# Antibody Fv designs against a gamma-glutamylcyclotransferase family protein from Verrucomicrobiota

Target: MNTGKLLFVYGTLKRACSNHHYLSNQEFVGAARTTPGFCLYALDGFPGMVAMPDEREGVVGEIWSVDAAALVRLDGLEGLTEGMYRREIVPLLAPYANRGIEGYLYARSIQGRHEVGSTWNE

Starting Fv, each chain numbered sequentially: VH: EVKLEESGAELVRPGASVTLSCAASGYTFTDYHIHWVKQPPVGGLEWIGTLRPKFGFSAYNQNFKGRATLTADKSSSTAYMELRSLTSEDSAVYYCTRLNIYPSEDDDLLGMDYWGQGTSVTVSS VL: DIQMTQSPSSLSASLGGKVTITCQSSQDIDNIIGWYQHKPGKGPRLLIHYASKLAPDIPSRFSGSGSGRDYSFSISNLEPEDTATYYCLQLYSDNATFGAGTKLELK

Predicted starting complex, target first:
């Protein structure tokens, strides 16, 4: 079976969220949560996940299997080239622990932004 | 109709700066990245950098870091590239282009789908 | 950076004939490659994307194929307006890279 790259999404890409169409024709794998040490900040209408060592809850999201074309489109949306987000391995709770699953971490300043905790809702 | 209209030819001296413009029409300017590409008189195309007009974020080919600056004016739907410290090696045609990564029901296009006509820059003493 | 090795650098061919141009990438790029036509005085024109898909309004005599690191572009039934320089472009990585180009002349 030619499975794509596993990706953790937590924001506008989730089912029922504003950019979910970027995952058209991709495979939903399951609901997931990061280990403690991450939280979400509200940005300009979308969330940013950042490392926060004192955070106890982790971040709630979804695992998707994406093909190469989808990944290029997602990296463009997340602005990897211009340094808006970084795509890195994200530690997840079971059953997804230690599977090398990547997610998008916000790479710009959160100064003056509001923390929104563990879950992005739209 | 999608159009990218570039500014006119430039004749400049070594060490000077030049600012090129790329006026977009026929689509929502802030929805797409604008890329810049160099065509020297001899040789092939070289990628310069990318601009996200919605947020003003940009990134550059290592060969142009520190000398190129990409900006946008959202109110006029116009992208700009400033090149500084020009040498004769900067004599080239410069293109702006739109990167299409936008998924839709019937559109699976992934590429630079519209290009400006090019701006010729000549650096001479 | 991903290097794109394009061959040949130039071609001469007859009307009604067929030509093939190749690009080899320095790593797997999973078909994230496009082919562009460039004529003097104009901006490049996208012909093929995702290795083998025709862009809108492009005639089917243009074609692309390949996978992994090895990609090909062909023009069949050559016409006079096909005289141009052709480039491959990878968009797999953050730093887009072009092949060196292939000049096509019709005799």
């Amino acid at each position: 079976m030619n499975t794509g790259k596993l990706l953790f999404v937590y924001g506008t890409l989730k089912r029922a969220c504003s950019n979910h169409h970027y995952l058209s024709n991709q495979e939903f794998v399951g609901a997931a949560r990061t280990t403690p040490g991450f939280c979400l900040y509200a940005l300009d209408g979308f969330p940013g996940m950042v490392a926060m060592p004192d955070e106890r809850e982790g971040v709630v999201g979804e695992i998707w299997s994406v093909d190469a074309a989808a990944l290029v489109r997602l990296d463009g949306l997340e602005g990897l080239t211009e340094g808006m987000y970084r795509r890195e391995i994200v530690p997840l709770l079971a059953p997804y622990a230690n599977r090398g699953i990547e997610g998008y971490l916000y790479a710009r300043s959160i100064q003056g932004r509001h923390e929104v905790g563990s879950t992005w809702n739209e | 109709e999608v159009k990218l209209e570039e500014s006119g030819a430039e004749l400049v001296r070594p060490g000077a700066s030049v600012t090129l413009s790329c006026a977009a029409s026929g689509y929502t300017f802030t929805d797409y990245h604008i890329h810049w590409v160099k065509q020297p008189p001899v040789g092939g195309l070289e990628w310069i950098g990318t601009l996200r007009p919605k947020f003003g974020f940009s990134a550059y080919n290592q060969n142009f870091k520190g000398r190129a600056t990409l900006t946008a004016d959202k109110s006029s739907s116009t992208a700009y590239m400033e090149l500084r410290s020009l040498t004769s090696e900067d004599s080239a045609v410069y293109y702006c282009t739109r990167l299409n990564i936008y998924p839709s029901e019937d559109d699976d296009l992934l590429g630079m789908d519209y290009w400006g006509q090019g701006t010729s820059v000549t650096v001479s003493s | 950076d991903i290097q794109m090795t394009q061959s040949p650098s130039s071609l001469s061919a007859s009307l009604g004939g067929k030509v093939t141009i190749t690009c080899q990438s320095s790593q797997d790029i999973d078909n994230i490659i496009g082919w562009y036509q460039h004529k003097p005085g104009k901006g490049p024109r996208l012909l093929i994307h995702y290795a083998s898909k025709l862009a809108p309004d492009i005639p089917s005599r243009f074609s692309g194929s390949g996978s992994g690191r090895d990609y090909s572009f062909s023009i069949s039934n050559l016409e006079p307006e096909d005289t141009a320089t052709y480039y491959c472009l990878q968009l797999y990585s953050d730093n887009a890279t072009f092949g060196a180009g292939t000049k096509l002349e019709l005799k």

All structures and outcomes here were computed, and none was checked by experiment.

## The heavy-chain loops

The first design combined heavy-chain F57S + I101L. In the starting template, F57 lay against target E82, M84 and R108, while I101 touched R73 and G76 and hydrogen-bonded to R73 through its backbone. Predicted binding of the mutant was diminished. L101 kept those contacts, but S57 reached only E82, and the salt bridge from heavy-chain R52 to E82 disappeared. The lost hydrophobic cover over M84 was a likely cause.

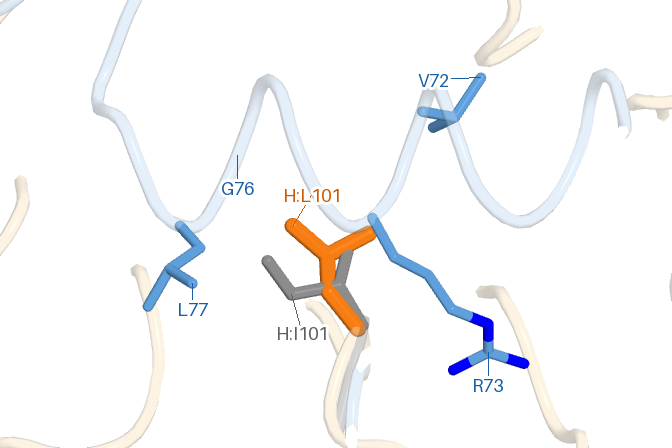
Heavy-chain I101L near target R73 and G76, with the old side chain gray, the new one orange and target residues blue. Here and below, any dashes link polar atoms that lie close in one sampled model; a bond that most other predictions lack is treated as absent in the text.

Next came heavy-chain R52N + light-chain D94E. R52 had bridged to target E82 and hydrogen-bonded to the backbone of G76 and L77; D94 had hydrogen-bonded to T81. Predicted binding was severely impaired, and no reliable complex emerged. Asparagine was probably too short to span the arginine's site, though E94 may have contributed.

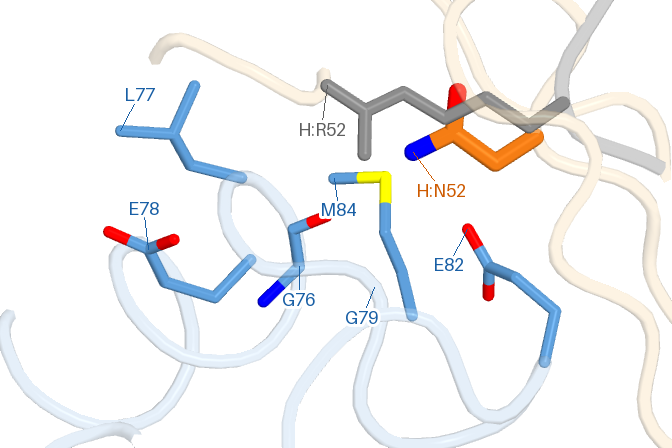
Heavy-chain R52N laid onto the template's pose, beside target G76, L77 and E82.

Heavy-chain F55N + L109F changed a ring resting on target F46 and M84 and a residue whose backbone bonded to R73. The variant was predicted to bind far worse, with no dependable placement. A polar amide would suit that greasy patch poorly, but the bulkier F109 could also have been responsible.

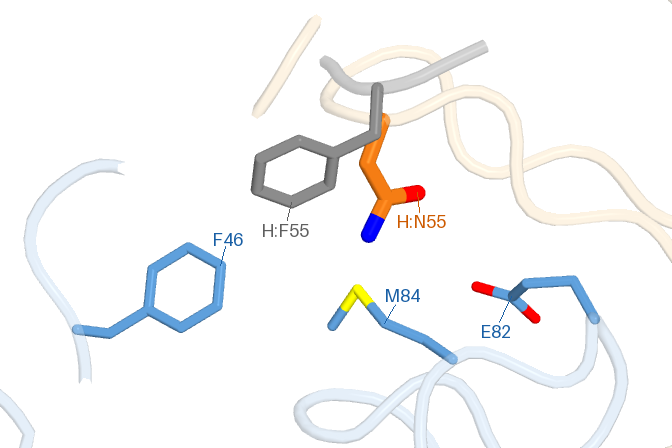
Heavy-chain F55N laid onto the template's pose, near target F46 and M84.

In heavy-chain H33R + P103A, the histidine had hydrogen-bonded to target E82, and the proline had nestled against H21, Y22 and R73. The mutant's modelled binding was diminished. The Fv adopted a different pose, with R33 bridging to target E57 and A103 grazing R56. One or both original residues presumably helped specify the original site.

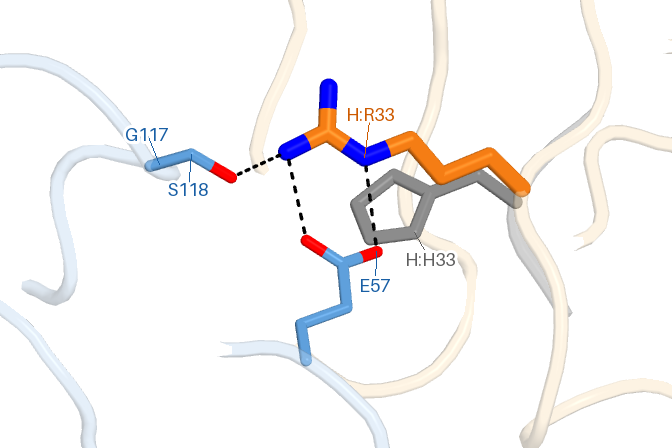
Heavy-chain H33R near target E57, G117 and S118, with the old binder laid onto the new pose.

## The light-chain edge and CDR-H3

Heavy-chain S58A + light-chain D30E altered a serine that brushed target E82 and an aspartate that lay against A68. Predicted binding improved, and this design became the template. A58 and E30 made the same contacts as their predecessors, so the contacts did not explain the gain.

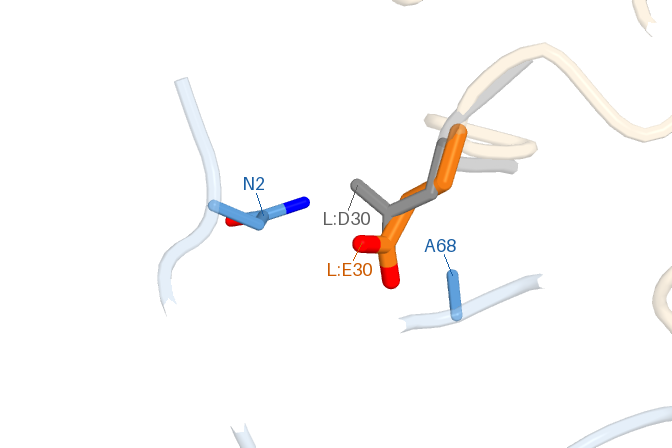
Light-chain D30E beside target N2 and A68.

Heavy-chain Y102D + light-chain I32K replaced a tyrosine touching target Y22 and an isoleucine sitting on A69 and V72. The variant was expected to bind far worse and could not be placed with confidence. Both substitutions brought charge to largely nonpolar contacts, where shedding water would probably be costly.

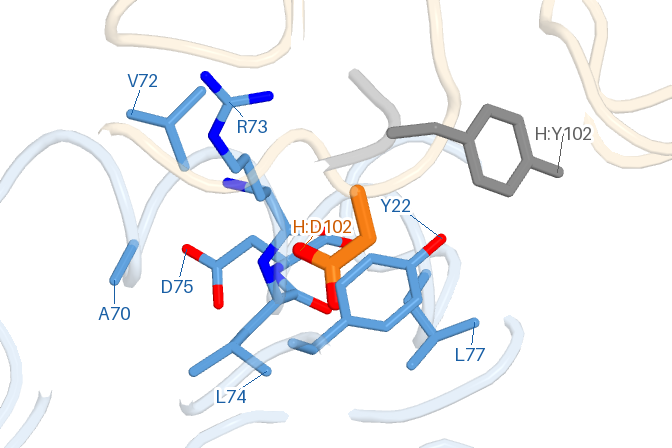
Heavy-chain Y102D laid onto the template's pose, near target Y22, R73 and L77.

The design with heavy-chain L110A + light-chain E30T shortened residues along one target helix: L110 had covered A69, V72 and R73, and E30 had met A68. Predicted binding was greatly diminished, leaving no trustworthy pose. Removing the leucine plausibly left a hydrophobic gap, although the effect of T30 was not separable.

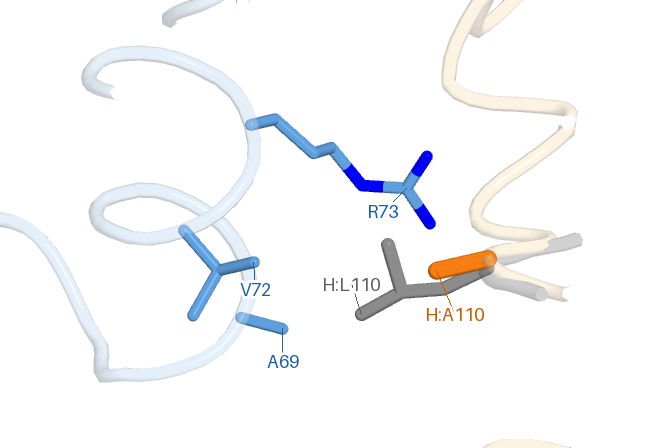
Heavy-chain L110A laid onto the template's pose, facing target A69, V72 and R73.

## Around target T81, E82 and R73

Heavy-chain T50K + A59D involved small residues that both touched target T81, with A59 also against E82. Modelled binding was severely impaired, and the complex was unresolved. Lysine may have crowded T81, while aspartate would have set a negative charge beside E82.

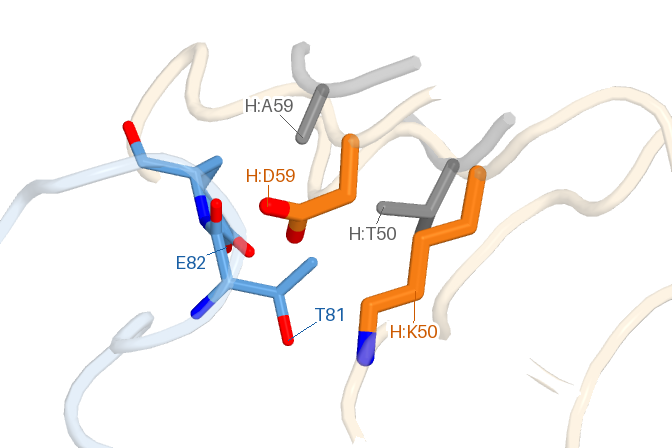
Heavy-chain T50K + A59D laid onto the template's pose, beside target T81 and E82.

Heavy-chain L109A + light-chain D28Q followed. L109 had bonded to target R73 through its backbone, and D28 had no persistent target contact. The variant was predicted to bind far worse, without a credible pose. Alanine retains the backbone groups, so the contacts offered no explanation; altered loop shape was one possibility.

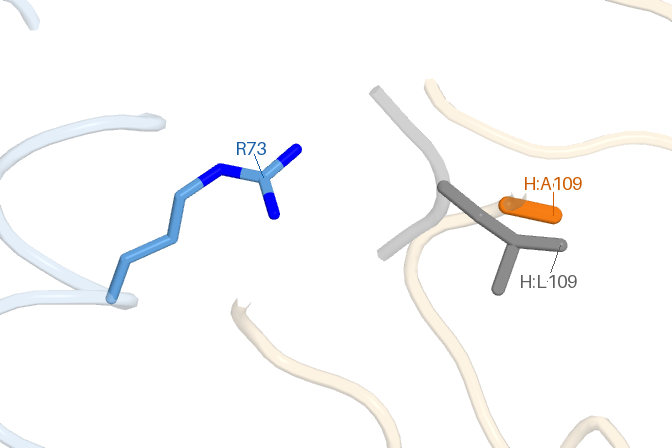
Heavy-chain L109A laid onto the template's pose, near target R73.

In heavy-chain Y102I + light-chain D94S, the tyrosine had leaned on target Y22, and the aspartate had touched and hydrogen-bonded to T81. The mutant's predicted binding was enhanced, and it became the template. I102 lightly contacted H21, Y22 and R73, S94 kept the T81 hydrogen bond, and heavy-chain D108 gained a salt bridge to R73. That bridge may have helped, as may removing an acid near target E82, but neither substitution was tested alone.

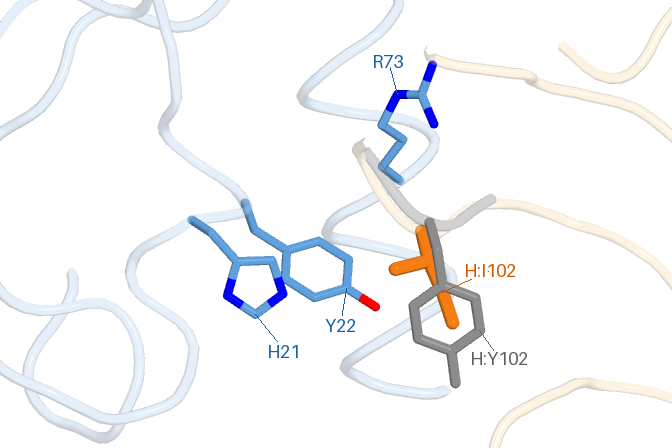
Heavy-chain Y102I beside target H21, Y22 and R73.

Heavy-chain R52W + A58H replaced the arginine linking target G76, L77 and E82, and an alanine just reaching E82. Predicted binding was impaired. W52 lay against E82 without the arginine's polar bonds, while H58 stayed peripheral. Heavy-chain H33 and T50 formed new hydrogen bonds to G76 and E82, respectively, but the D108 bridge to R73 and the A59 contact with E82 were lost. Tryptophan's failure to bond to the target backbone may have mattered.

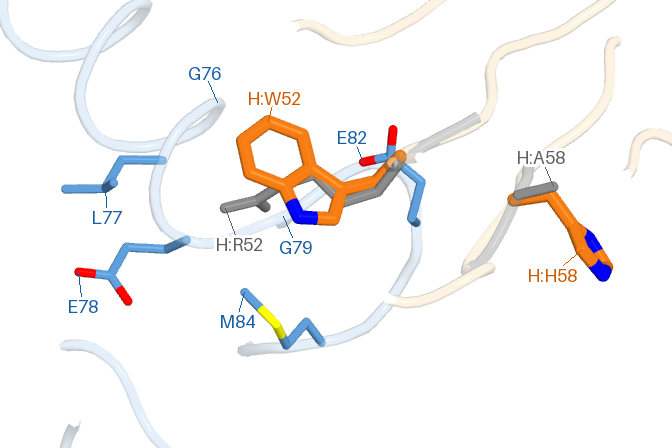
Heavy-chain R52W + A58H near target G76, L77 and E82.

## Target M84 and the helix bearing R73

Heavy-chain F57L + I101L revisited the ring on target E82, M84 and R108 and the isoleucine on R73 and G76. The variant was predicted to bind about as well, and the template stayed. L57 gave up R108 but kept E82 and M84; L101 retained R73, and heavy-chain H33 took over the contact with G76. Since serine had accompanied the same I101L in the first design, the comparison suggested that position 57 needed hydrophobic reach to M84 more than aromaticity.

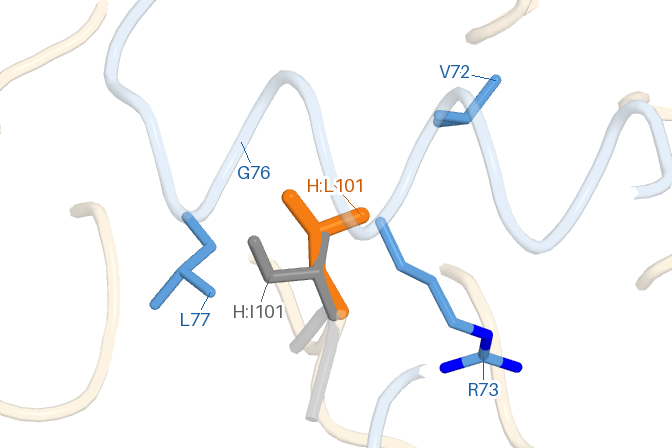
Heavy-chain I101L near target V72, R73, G76 and L77.

Heavy-chain I101L + D107N paired that substitution at target R73 and G76 with one at an aspartate lacking stable target contact. The mutant's computed binding was preserved, and it was not carried forward. L101 held R73 but not G76, and N107 remained unengaged. The D108 salt bridge vanished without evident cost, which argued against it being the main source of the earlier gain.

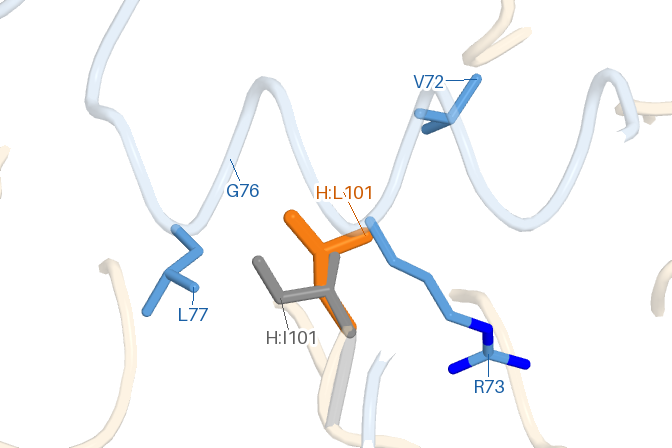
Heavy-chain I101L alongside target R73 and G76.

In heavy-chain P103T + light-chain Y50D, the proline had fitted against target H21, Y22 and R73, and the tyrosine against A69. Predicted binding was impaired. T103 touched only Y22. D50 formed a salt bridge with R73, but heavy-chain I101 and L109 lost their backbone bonds to that arginine, and L110 left A69. Either losing proline's rigidity or drawing R73 toward a new acid could have disturbed the loop's grip.

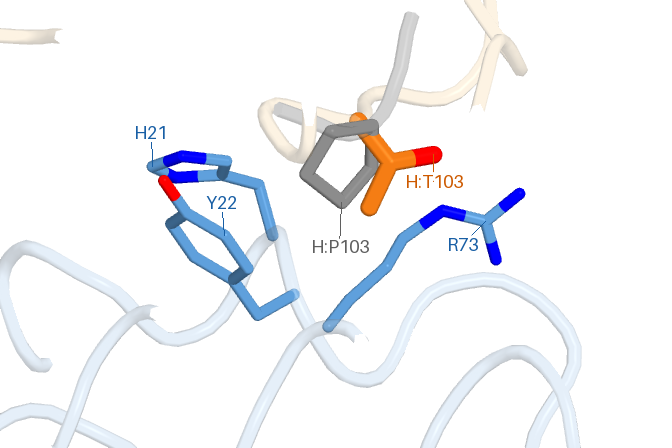
Heavy-chain P103T beside target H21, Y22 and R73.

Heavy-chain R52Y + L109H changed the arginine bonded to target G76, L77 and E82 and the leucine whose backbone held R73. The variant was expected to bind about as well, so the template stood. Y52 hydrogen-bonded to the L77 backbone and lay against G79 and E82, while heavy-chain H33 and T50 gained hydrogen bonds to G76 and E82, respectively. H109 only skimmed R73, and heavy-chain I101 and D108 lost their backbone bonds to it. Position 52 apparently could do without charge if it still reached the L77 backbone, though gains there might have masked losses around R73.

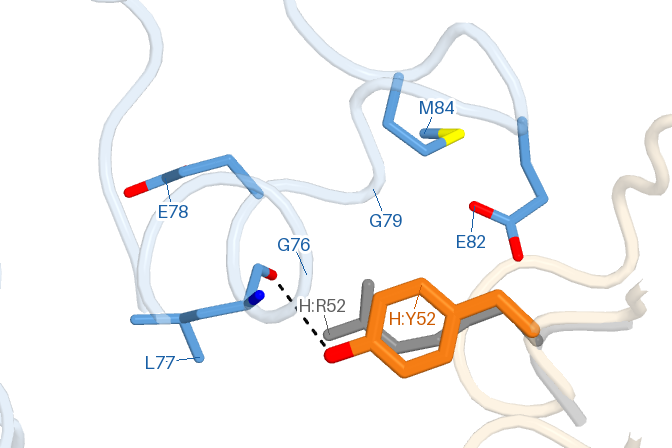
Heavy-chain R52Y near target L77, G79 and E82.

Heavy-chain R52N + light-chain I32L altered the same arginine and the isoleucine on target A69 and V72. The mutant's predicted binding was greatly diminished, with no convincing complex. Asparagine had now given this result with different partners, the other a conservative change too, which pointed to insufficient reach at position 52 without clearing L32.

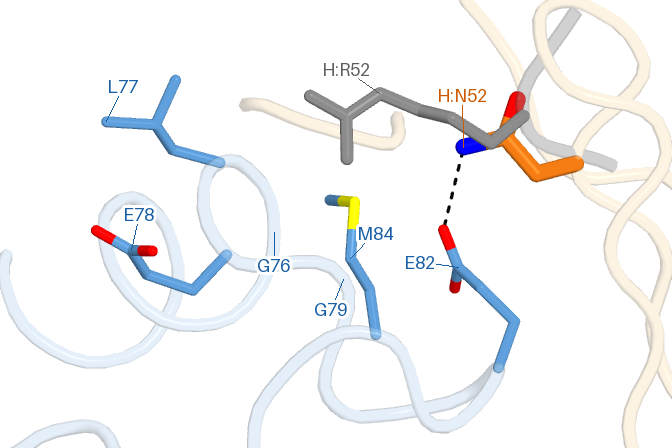
Heavy-chain R52N laid onto the template's pose, near target G76, L77 and E82.

## The complete interface

The best design carried heavy-chain S58A + Y102I and light-chain D30E + D94S. It was predicted to bind far better than the starting Fv, with a confidently modelled interface.

Final sequence: VH: EVKLEESGAELVRPGASVTLSCAASGYTFTDYHIHWVKQPPVGGLEWIGTLRPKFGFAAYNQNFKGRATLTADKSSSTAYMELRSLTSEDSAVYYCTRLNIIPSEDDDLLGMDYWGQGTSVTVSS VL: DIQMTQSPSSLSASLGGKVTITCQSSQDIENIIGWYQHKPGKGPRLLIHYASKLAPDIPSRFSGSGSGRDYSFSISNLEPEDTATYYCLQLYSSNATFGAGTKLELK

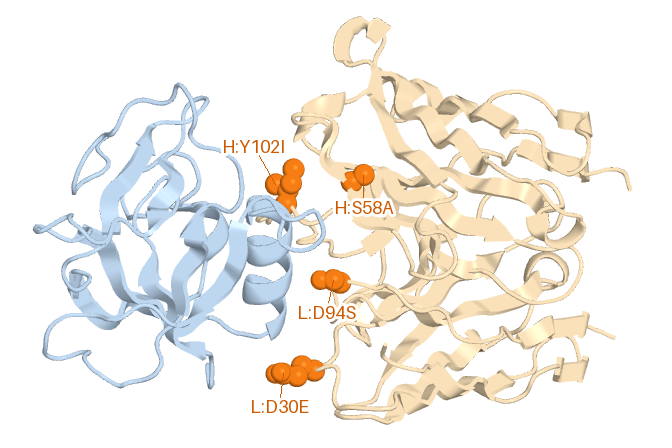
The final complex, with the target pale blue, the binder pale orange and side chains differing from the start as orange spheres.

The predictions favored a binder that held both target R73 and the T81–M84 loop. At heavy-chain 52, they favored a long hydrogen-bond donor reaching the L77 backbone, arginine or tyrosine, with H33 bonding nearby. Target F46 and M84 suited hydrophobic cover from heavy-chain F55 and from phenylalanine or leucine at 57. Around T81, small heavy-chain T50 and A59 were favored, with light-chain S94 providing a hydrogen bond.

R73 was held by the heavy-chain backbone at 101, 108 and 109, with isoleucine or leucine at 101, and I102 and P103 facing target H21 and Y22. Target A69 and V72 suited the nonpolar surfaces of heavy-chain L110 and light-chain I32 and Y50.

Because substitutions came in pairs, the cautions remained inferences. The predictions disfavored asparagine at heavy-chain 52, shrinking or making polar the hydrophobic contacts, crowding T81 and E82 with charged residues, and gaining a salt bridge at the expense of the existing fit.